The target is adenine phosphoribosyltransferase, a purine salvage enzyme, from a fungus of the sordariomyceta group. Its binding site combines a strand near the C-terminus with neighboring helices and loops that carry many nonpolar side chains.

Target sequence: MLPTAPNFPGKDIDFRYVLNIAKQKGGLALCTSLLKSHFLGDWKKVDAVVTSETSGYVLASPLAMEIEIPLVLIAKGNKFPPPTVSVQRRMSYISSRILNASDKGRFEVDANVVRKGDSVVIVDDVLATGETLVAVLELLVKVGLQPEDISVMVAAEFPFHRGREKLWAHGFGRVAVQSLLVLDGQ

The starting design is a 91-residue minibinder: GDIIDVTFEYRGTKVTLFLRIDKLSKEDKALLVQFVADVLGPDDDDDDDDDFEVTEEEVEEFFEKYGGAVSQAEIFKRLLEHALEERERRR

Computed backbone of the complex, before any changes:
């Protein structure tokens, strides 16, 4: 039974659907151009593009190159040499049974590449549940950034999963969030 | 801002694009229409010689034909609806 159910676009997000644009000739350039031109703030005031492993790297890397500002990578586990800053993600019951919960639940960033007082844009392909985004935001605040200096851009948002409400519940209501495409279904 | 939102429903999903359609080249419009149609349409299994494709010429003709009569957002919406209908017809 293929996508005839009302909840198809909003239930089980397959990153392949959103990132399929990258398989098309010119598609990644299009995504880069859209993110660059639709950011509501001022790129001249942005110190870095921030993204997390793994799908976010696909969109964030060419954007950082086009804007000519640093790309800050957030990784799972022990991928960076010290010094690092890290947070532990709260894993769902199902996620912890599927994944080894040790280092795979931990996000980290190199302490030398993002600094207190920086203004950044987080770039990701999808906003669904918001769990990843909350972890990234918590990490950046731990480094010393202020929520009002953090913006988020995503290519697609699925409001069925109430990701914005999760951000608000964790104190990130002041973080600006832009979505290029919103798919609001069951 | 000059972001033009395009909103429509397809099979129970409300789709909104927050994009400056008037700033896109005809090639980029075609890619975007194709991408949205692919995301929303059903998978085609073994139709590789008869694939529906939105061309730059079709986009240009669509926007030129309706230019001045309706908004750029409305023209783009109609092109998306056309692409989705064509994809369904070829199933």
């Amino acid at each position: 039974m293929l996508p005839t159910a009302p909840n198809f676009p909003g239930k089980d997000i397959d990153f392949r659907y959103v990132l399929n644009i990258a398989k098309q000739k010119g598609g990644l350039a299009l995504c880069t151009s859209l993110l660059k031109s639709h950011f509501l703030g001022d790129w001249k005031k942005v110190d870095a593009v921030v993204t997390s492993e793994t799908s976010g790297y696909v969109l964030a890397s060419p954007l950082a190159m086009e804007i000519e500002i640093p790309l800050v990578l957030i990784a799972k586990g022990n991928k960076f040499p010290p010094p690092t800053v890290s947070v532990q993600r709260r894993m769902s019951y199902i996620s912890s049974r599927i994944l080894n919960a040790s280092d795979k639940g931990r996000f980290e960033v190199d302490a030398n590449v993002v600094r207190k007082g920086d203004s950044v844009v987080i770039v990701d392909d999808v906003l669904a549940t918001g769990e990843t985004l909350v972890a990234v935001l918590e990490l950046l605040v731990k480094v010393g950034l202020q929520p009002e200096d953090i913006s988020v851009m995503v290519a697609a948002e699925f409001p069925f999963h109430r990701g914005r409400e999760k951000l608000w519940a964790h104190g990130f209501g002041r973080v600006a969030v832009q979505s290029l495409l919103v798919l609001d279904g069951q | 801002g000059d972001i033009i939102d395009v909103t429509f429903e397809y099979r129970g999903t409300k789709v909104t694009l927050f994009l400056r359609i008037d700033k896109l080249s005809k090639e980029d419009k075609a890619l975007l229409v194709q991408f949205v149609a692919d995301v929303l349409g059903p998978d085609d299994d073994d139709d590789d010689d008869d694939d529906f494709e939105v061309t730059e010429e079709e986009v240009e003709e669509f926007f030129e034909k309706y230019g001045g009569a309706v908004s750029q957002a409305e023209i783009f919406k109609r092109l998306l609806e056309h692409a989705l209908e064509e994809r369904e017809r070829r199933r």

The binder's second strand pairs with target L180, V182 and D184 through backbone hydrogen bonds, while its first helix lies against target I21, G26 and L30. All structures and binding effects described here are computed predictions, not measurements. Mutations are always in the binder, and each variant is made from the current lead, the best design up to that point.

What does K14R+F18L do to the starting design? Predicted binding is essentially unchanged, and neither mutation is kept. Both strand positions retain their backbone hydrogen bonds. R14 adds a salt bridge to target D184, while L18 loses the contact that the phenylalanine ring makes with target V182. The effects may cancel, or both may be small.

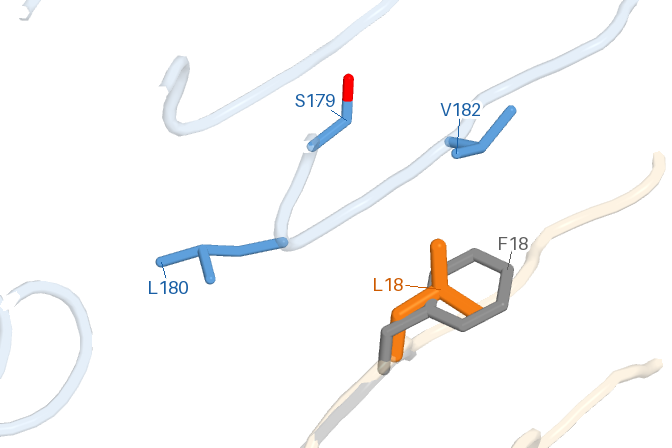
F18L is shown beside target S179, L180 and V182, with the old side chain gray, the new one orange and target residues blue. Throughout, dashed lines are the polar contacts of just the one model drawn; the description keeps to bonds found in a majority of the models.

How does L32A+F35N fare in the first helix? It is a far poorer predicted binder and is discarded. In the current lead, F35 rests against target V18 and I21, and L32 only grazes target L30. The variant cannot be placed reliably on the target. Losing an aromatic ring from a nonpolar patch is a plausible cause, although L32A may contribute.

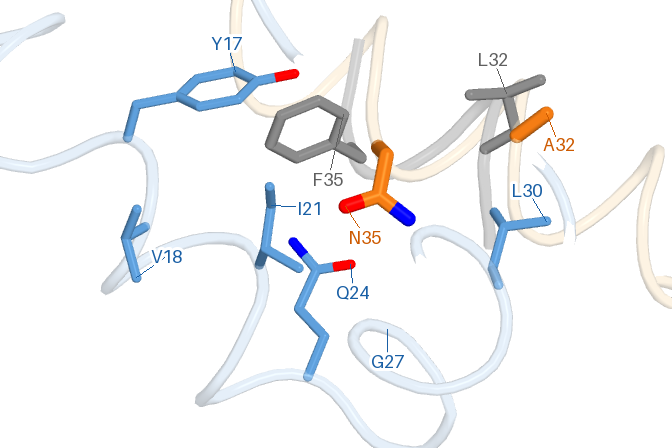
F35N and L32A appear with target Y17, V18, I21 and L30.

What happens with L31W? The modelled interaction gets weaker, so leucine stays. L31 sits against target G26, whereas tryptophan meets target G27 and L30, and the binder shifts. Binder I3 gains target L40, but binder L19 loses target L34 and H38, and binder F35 loses target V18. The bulky ring seems to fit only by displacing other parts of the interface.

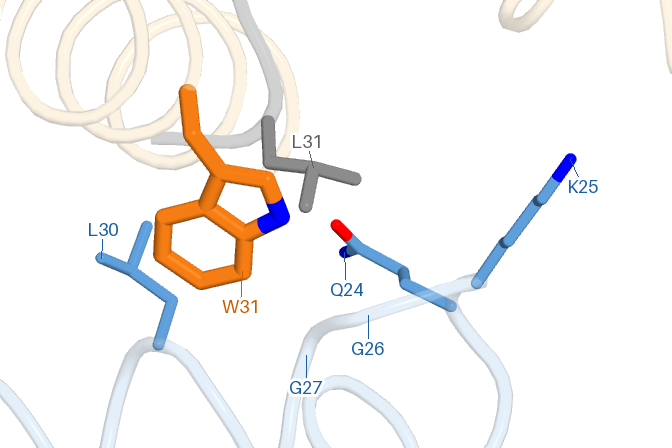
L31W is drawn near target G26, G27 and L30.

How does L17R+L31R compare with the current lead? It underperforms badly in silico and is dropped. Binder L17 normally touches target L181, and binder L31 covers target G26; with both arginines, no dependable binding arrangement emerges. Burying charged groups is costly, which may explain the result at either position or both.

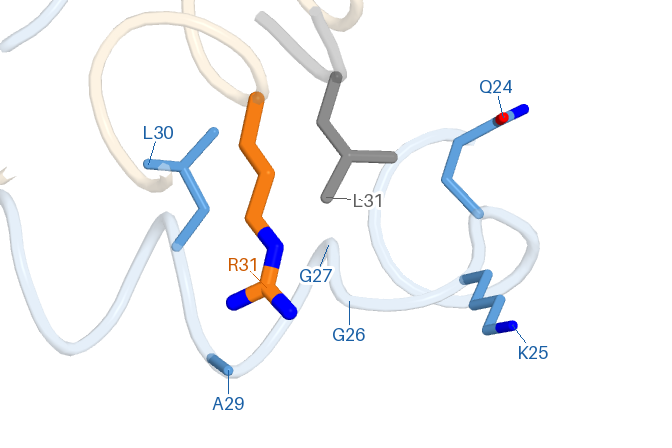
L31R is shown with target K25, G26, G27 and L30.

What is the effect of F35H? Predicted binding is improved, and this variant becomes the current lead. Where phenylalanine contacts target V18 and I21, histidine lies against target Y17 and hydrogen-bonds to it. Binder D38 also gains a hydrogen bond to target Q24. Histidine offers a flat ring with polar nitrogens, a combination that plausibly suits a neighboring tyrosine.

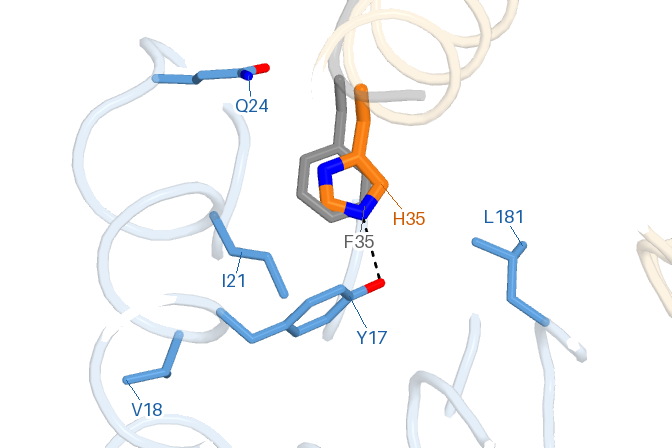
F35H appears among target Y17, V18, I21 and Q24.

Where does L19S+L32Q leave the design? The modelled interaction gets much weaker, and neither mutation is adopted. Binder loop residue L19 nestles among target L34, H38 and L180, while binder L32 has only a glancing contact with target L30. No convincing complex is predicted for the variant. Making both leucines polar may strip nonpolar contact from the interface or disturb the binder's own fold.

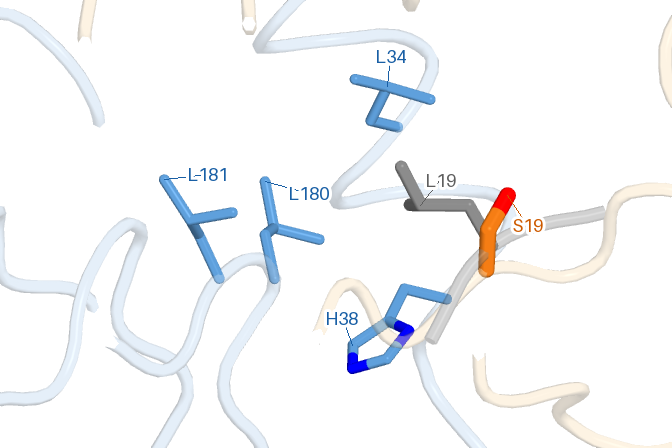
L19S is drawn with target L34, H38 and L180.

Does I3V make a difference? It performs about the same in silico, so the current lead stands. Binder I3 touches target H38, but the shorter valine makes no lasting contact. The hydrogen bond from binder D38 to target Q24 also disappears, suggesting that neither interaction matters much.

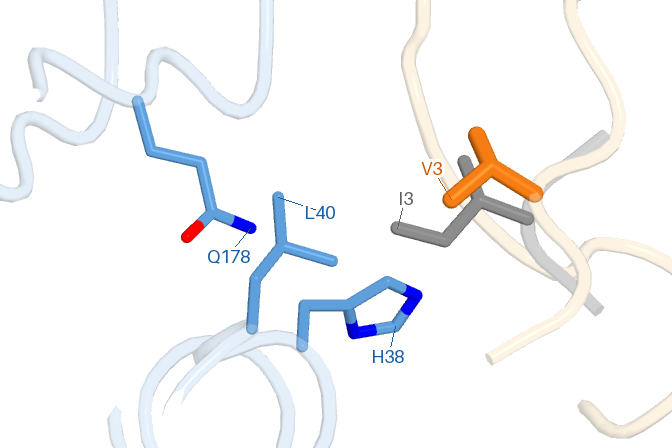
I3V is shown near target H38, L40 and Q178.

What comes of L19V+Q34N? It is a better predicted binder, and both mutations pass into the current lead. V19 keeps the contact with target L34 but gives up target H38 and L180. Binder F18 now leans on target L180, and the bond from binder D38 to target Q24 is lost. Binder position 34 has no persistent target contact before or after. These changes do not clearly explain the gain, and neither mutation can be credited alone.

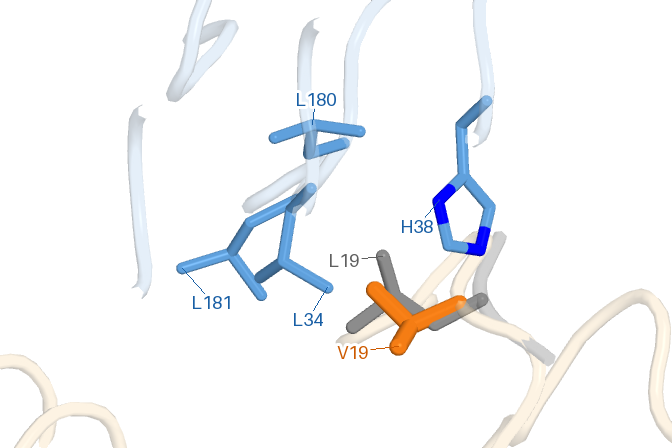
L19V appears beside target L34, H38 and L180.

How does H35F+D51S perform? Predicted binding holds about level, and the current lead keeps H35 and D51. Restoring phenylalanine trades the interactions with target Y17 for contact with target V18, while retaining target I21. Binder V15 gains contact with target L183, and binder position 51 remains unengaged. Unless D51S masks a loss, histidine's earlier advantage appears to depend on the surrounding sequence, with either ring serving here.

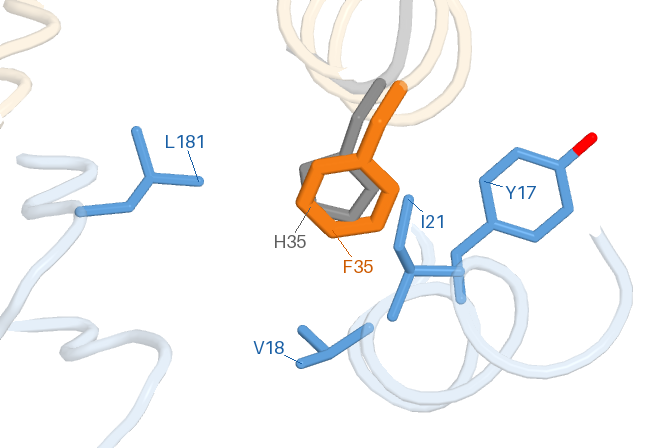
H35F is drawn among target Y17, V18 and I21.

What follows from F18T+V39P? The variant underperforms severely in silico and is set aside. Binder F18 hydrogen-bonds to the backbone of target L180 and lies against both that residue and target V182. Binder V39 meets target Y17 and L183. The variant has no trustworthy placement. Threonine offers less nonpolar surface, and proline lacks the backbone NH that helices use, so either could be responsible.

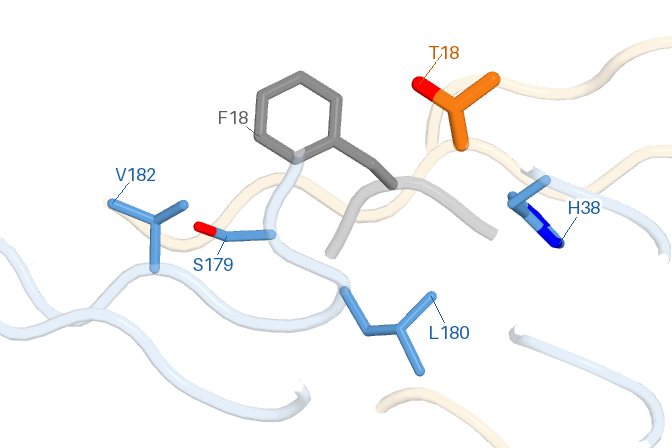
F18T is shown with target H38, S179, L180 and V182.

What does T13I+E53R bring? The modelled interaction gets stronger, making this the current lead. Binder T13 contacts target L183 and G185; isoleucine keeps L183 and reaches target F8 in place of G185. Binder position 53 only brushes target Q24 with either charge. A nonpolar side chain between phenylalanine and leucine is an appealing explanation, but the charge reversal could also help.

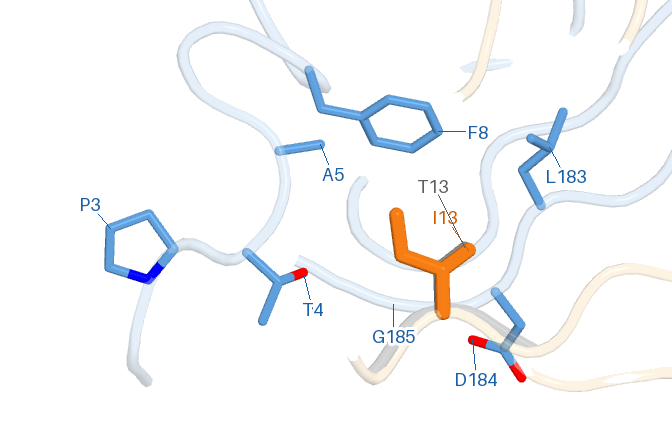
T13I appears near target F8, L183 and G185.

Does D44E+R78K alter the picture? Predicted binding is much the same, and the pair is not carried forward. Binder position 44 lies in a loop and position 78 in the third helix, and neither consistently touches the target in either form. Both mutations also preserve charge, which fits the lack of effect.

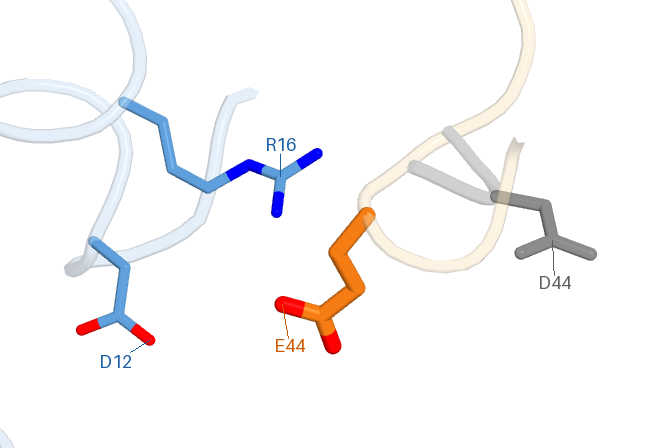
D44E is shown near target D12 and R16, with the old binder laid onto the new pose.

How does the design respond to K14F+L24I? Predicted binding is sharply reduced, so both are rejected. Binder K14 pairs with the backbone of target D184, and binder loop residue L24 lightly touches target L30 and L34. The variant's position on the target is too uncertain to interpret. The old contacts do not explain so large a loss, since phenylalanine could in principle make the same backbone bond.

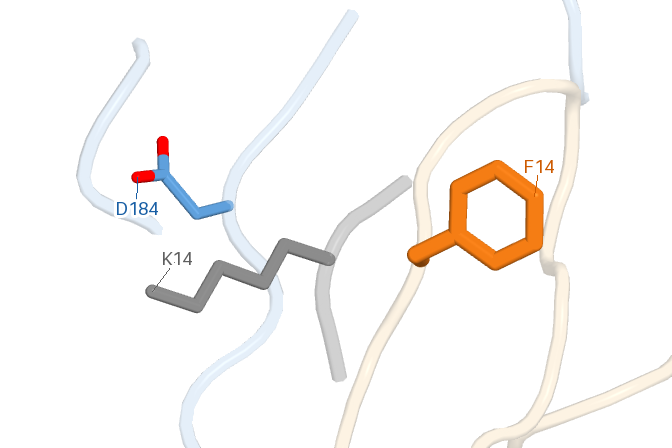
K14F is drawn beside target D184, with the variant laid onto the earlier design's pose.

What about D50N+R87K? The modelled interaction is about as strong as before, and the current lead is retained. Neither binder position, 50 in a loop or 87 in the third helix, holds a contact with the target before or after. Removing a negative charge and exchanging one basic residue for another seem to matter little there.

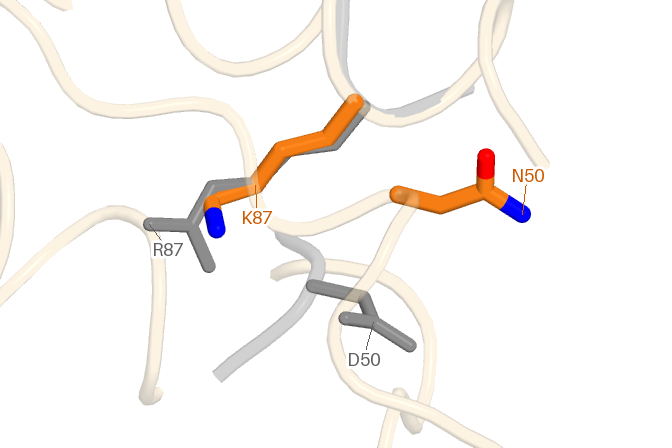
D50N and R87K are shown, with no target residue close enough to be drawn.

How does I13Y+R20Q turn out? It is a poorer predicted binder and is not kept. Tyrosine retains target F8 and adds target A5, P9 and G185, but loses target L183. Glutamine preserves the interactions with target H38 while losing arginine's contact with target S37, including a hydrogen bond to its backbone. Binder V36 also parts from target L181. The new loop contacts apparently fail to repay these losses, though the two mutations cannot be judged separately.

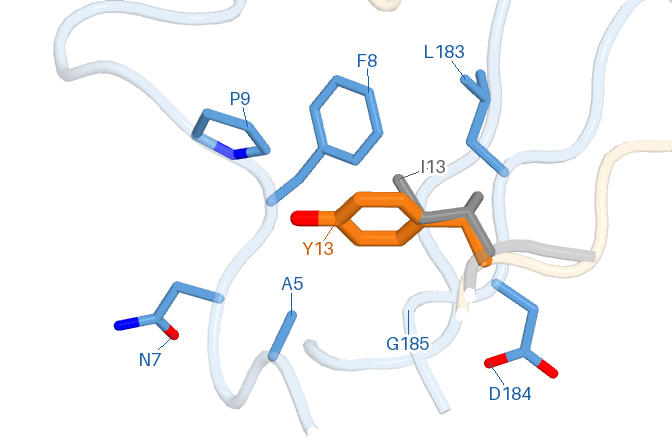
I13Y appears among target A5, F8, P9, L183 and G185.

What results from T16M+L24R? It underperforms by a wide margin in silico, leaving the current lead in place. Binder T16 pairs with the backbone of target V182, and binder L24 skims target L30 and L34. No reliable bound structure is obtained for the variant. Methionine removes a strand-favoring, beta-branched residue, and arginine brings charge near leucines; either might be harmful. Both variants that alter L24 fare badly, but each carries another mutation.

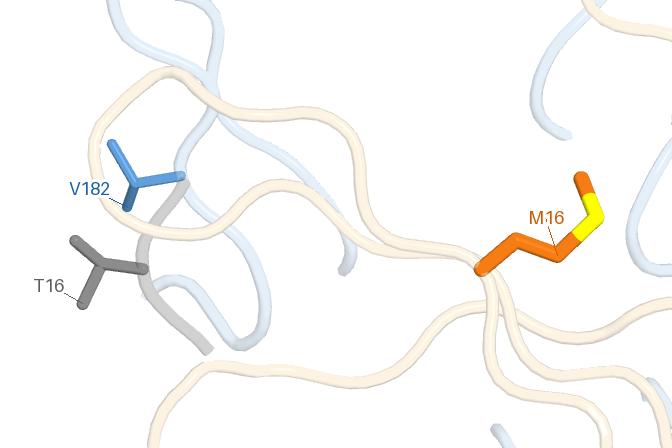
T16M is drawn beside target V182, with the variant laid onto the earlier design's pose.

The best design overall carries T13I+L19V+Q34N+F35H+E53R, and it far outperforms the starting design in silico, with a confidently predicted interface.

Its sequence is: GDIIDVTFEYRGIKVTLFVRIDKLSKEDKALLVNHVADVLGPDDDDDDDDDFRVTEEEVEEFFEKYGGAVSQAEIFKRLLEHALEERERRR

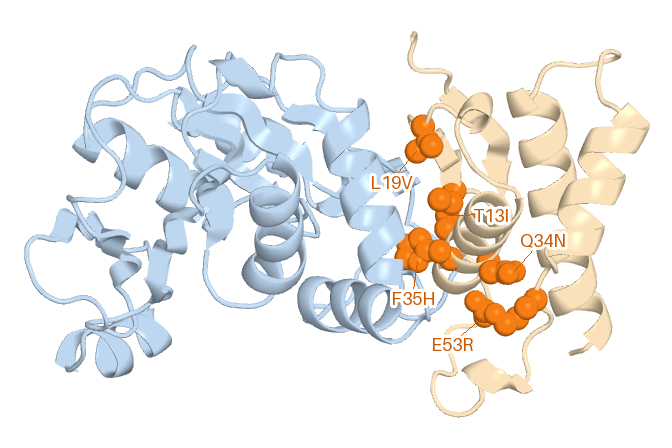
The whole final complex is shown with the target pale blue, the binder pale orange and side chains that differ from the start as orange spheres.

Against this target, the predictions favor a paired strand flanked by well-fitted nonpolar side chains. Binder K14, T16 and F18 supply backbone hydrogen bonds to target D184, V182 and L180, respectively. Around them, the favored design uses aliphatic residues: I13 against target F8 and L183, L17 against target L181, and V19 against target L34. Binder R20 adds hydrogen bonds to target S37 and H38.

On the binder's first helix, the predictions prefer leucine to tryptophan at position 31, beside target G26 and L30. Position 35 suits a ring, either histidine bonding to target Y17 or, in a later variant, phenylalanine. Nonpolar binder V36, V39 and L40 together cover target L181 and L183.

The changes to avoid are inferred mostly from paired mutations, so they remain tentative: charged or small polar residues in place of the binder's nonpolar contacts, proline in its first helix, large aromatics at positions 13 and 14, and replacement of L24 or L32. Conservative changes at binder positions 44, 50, 78 and 87 leave predicted binding about where it is.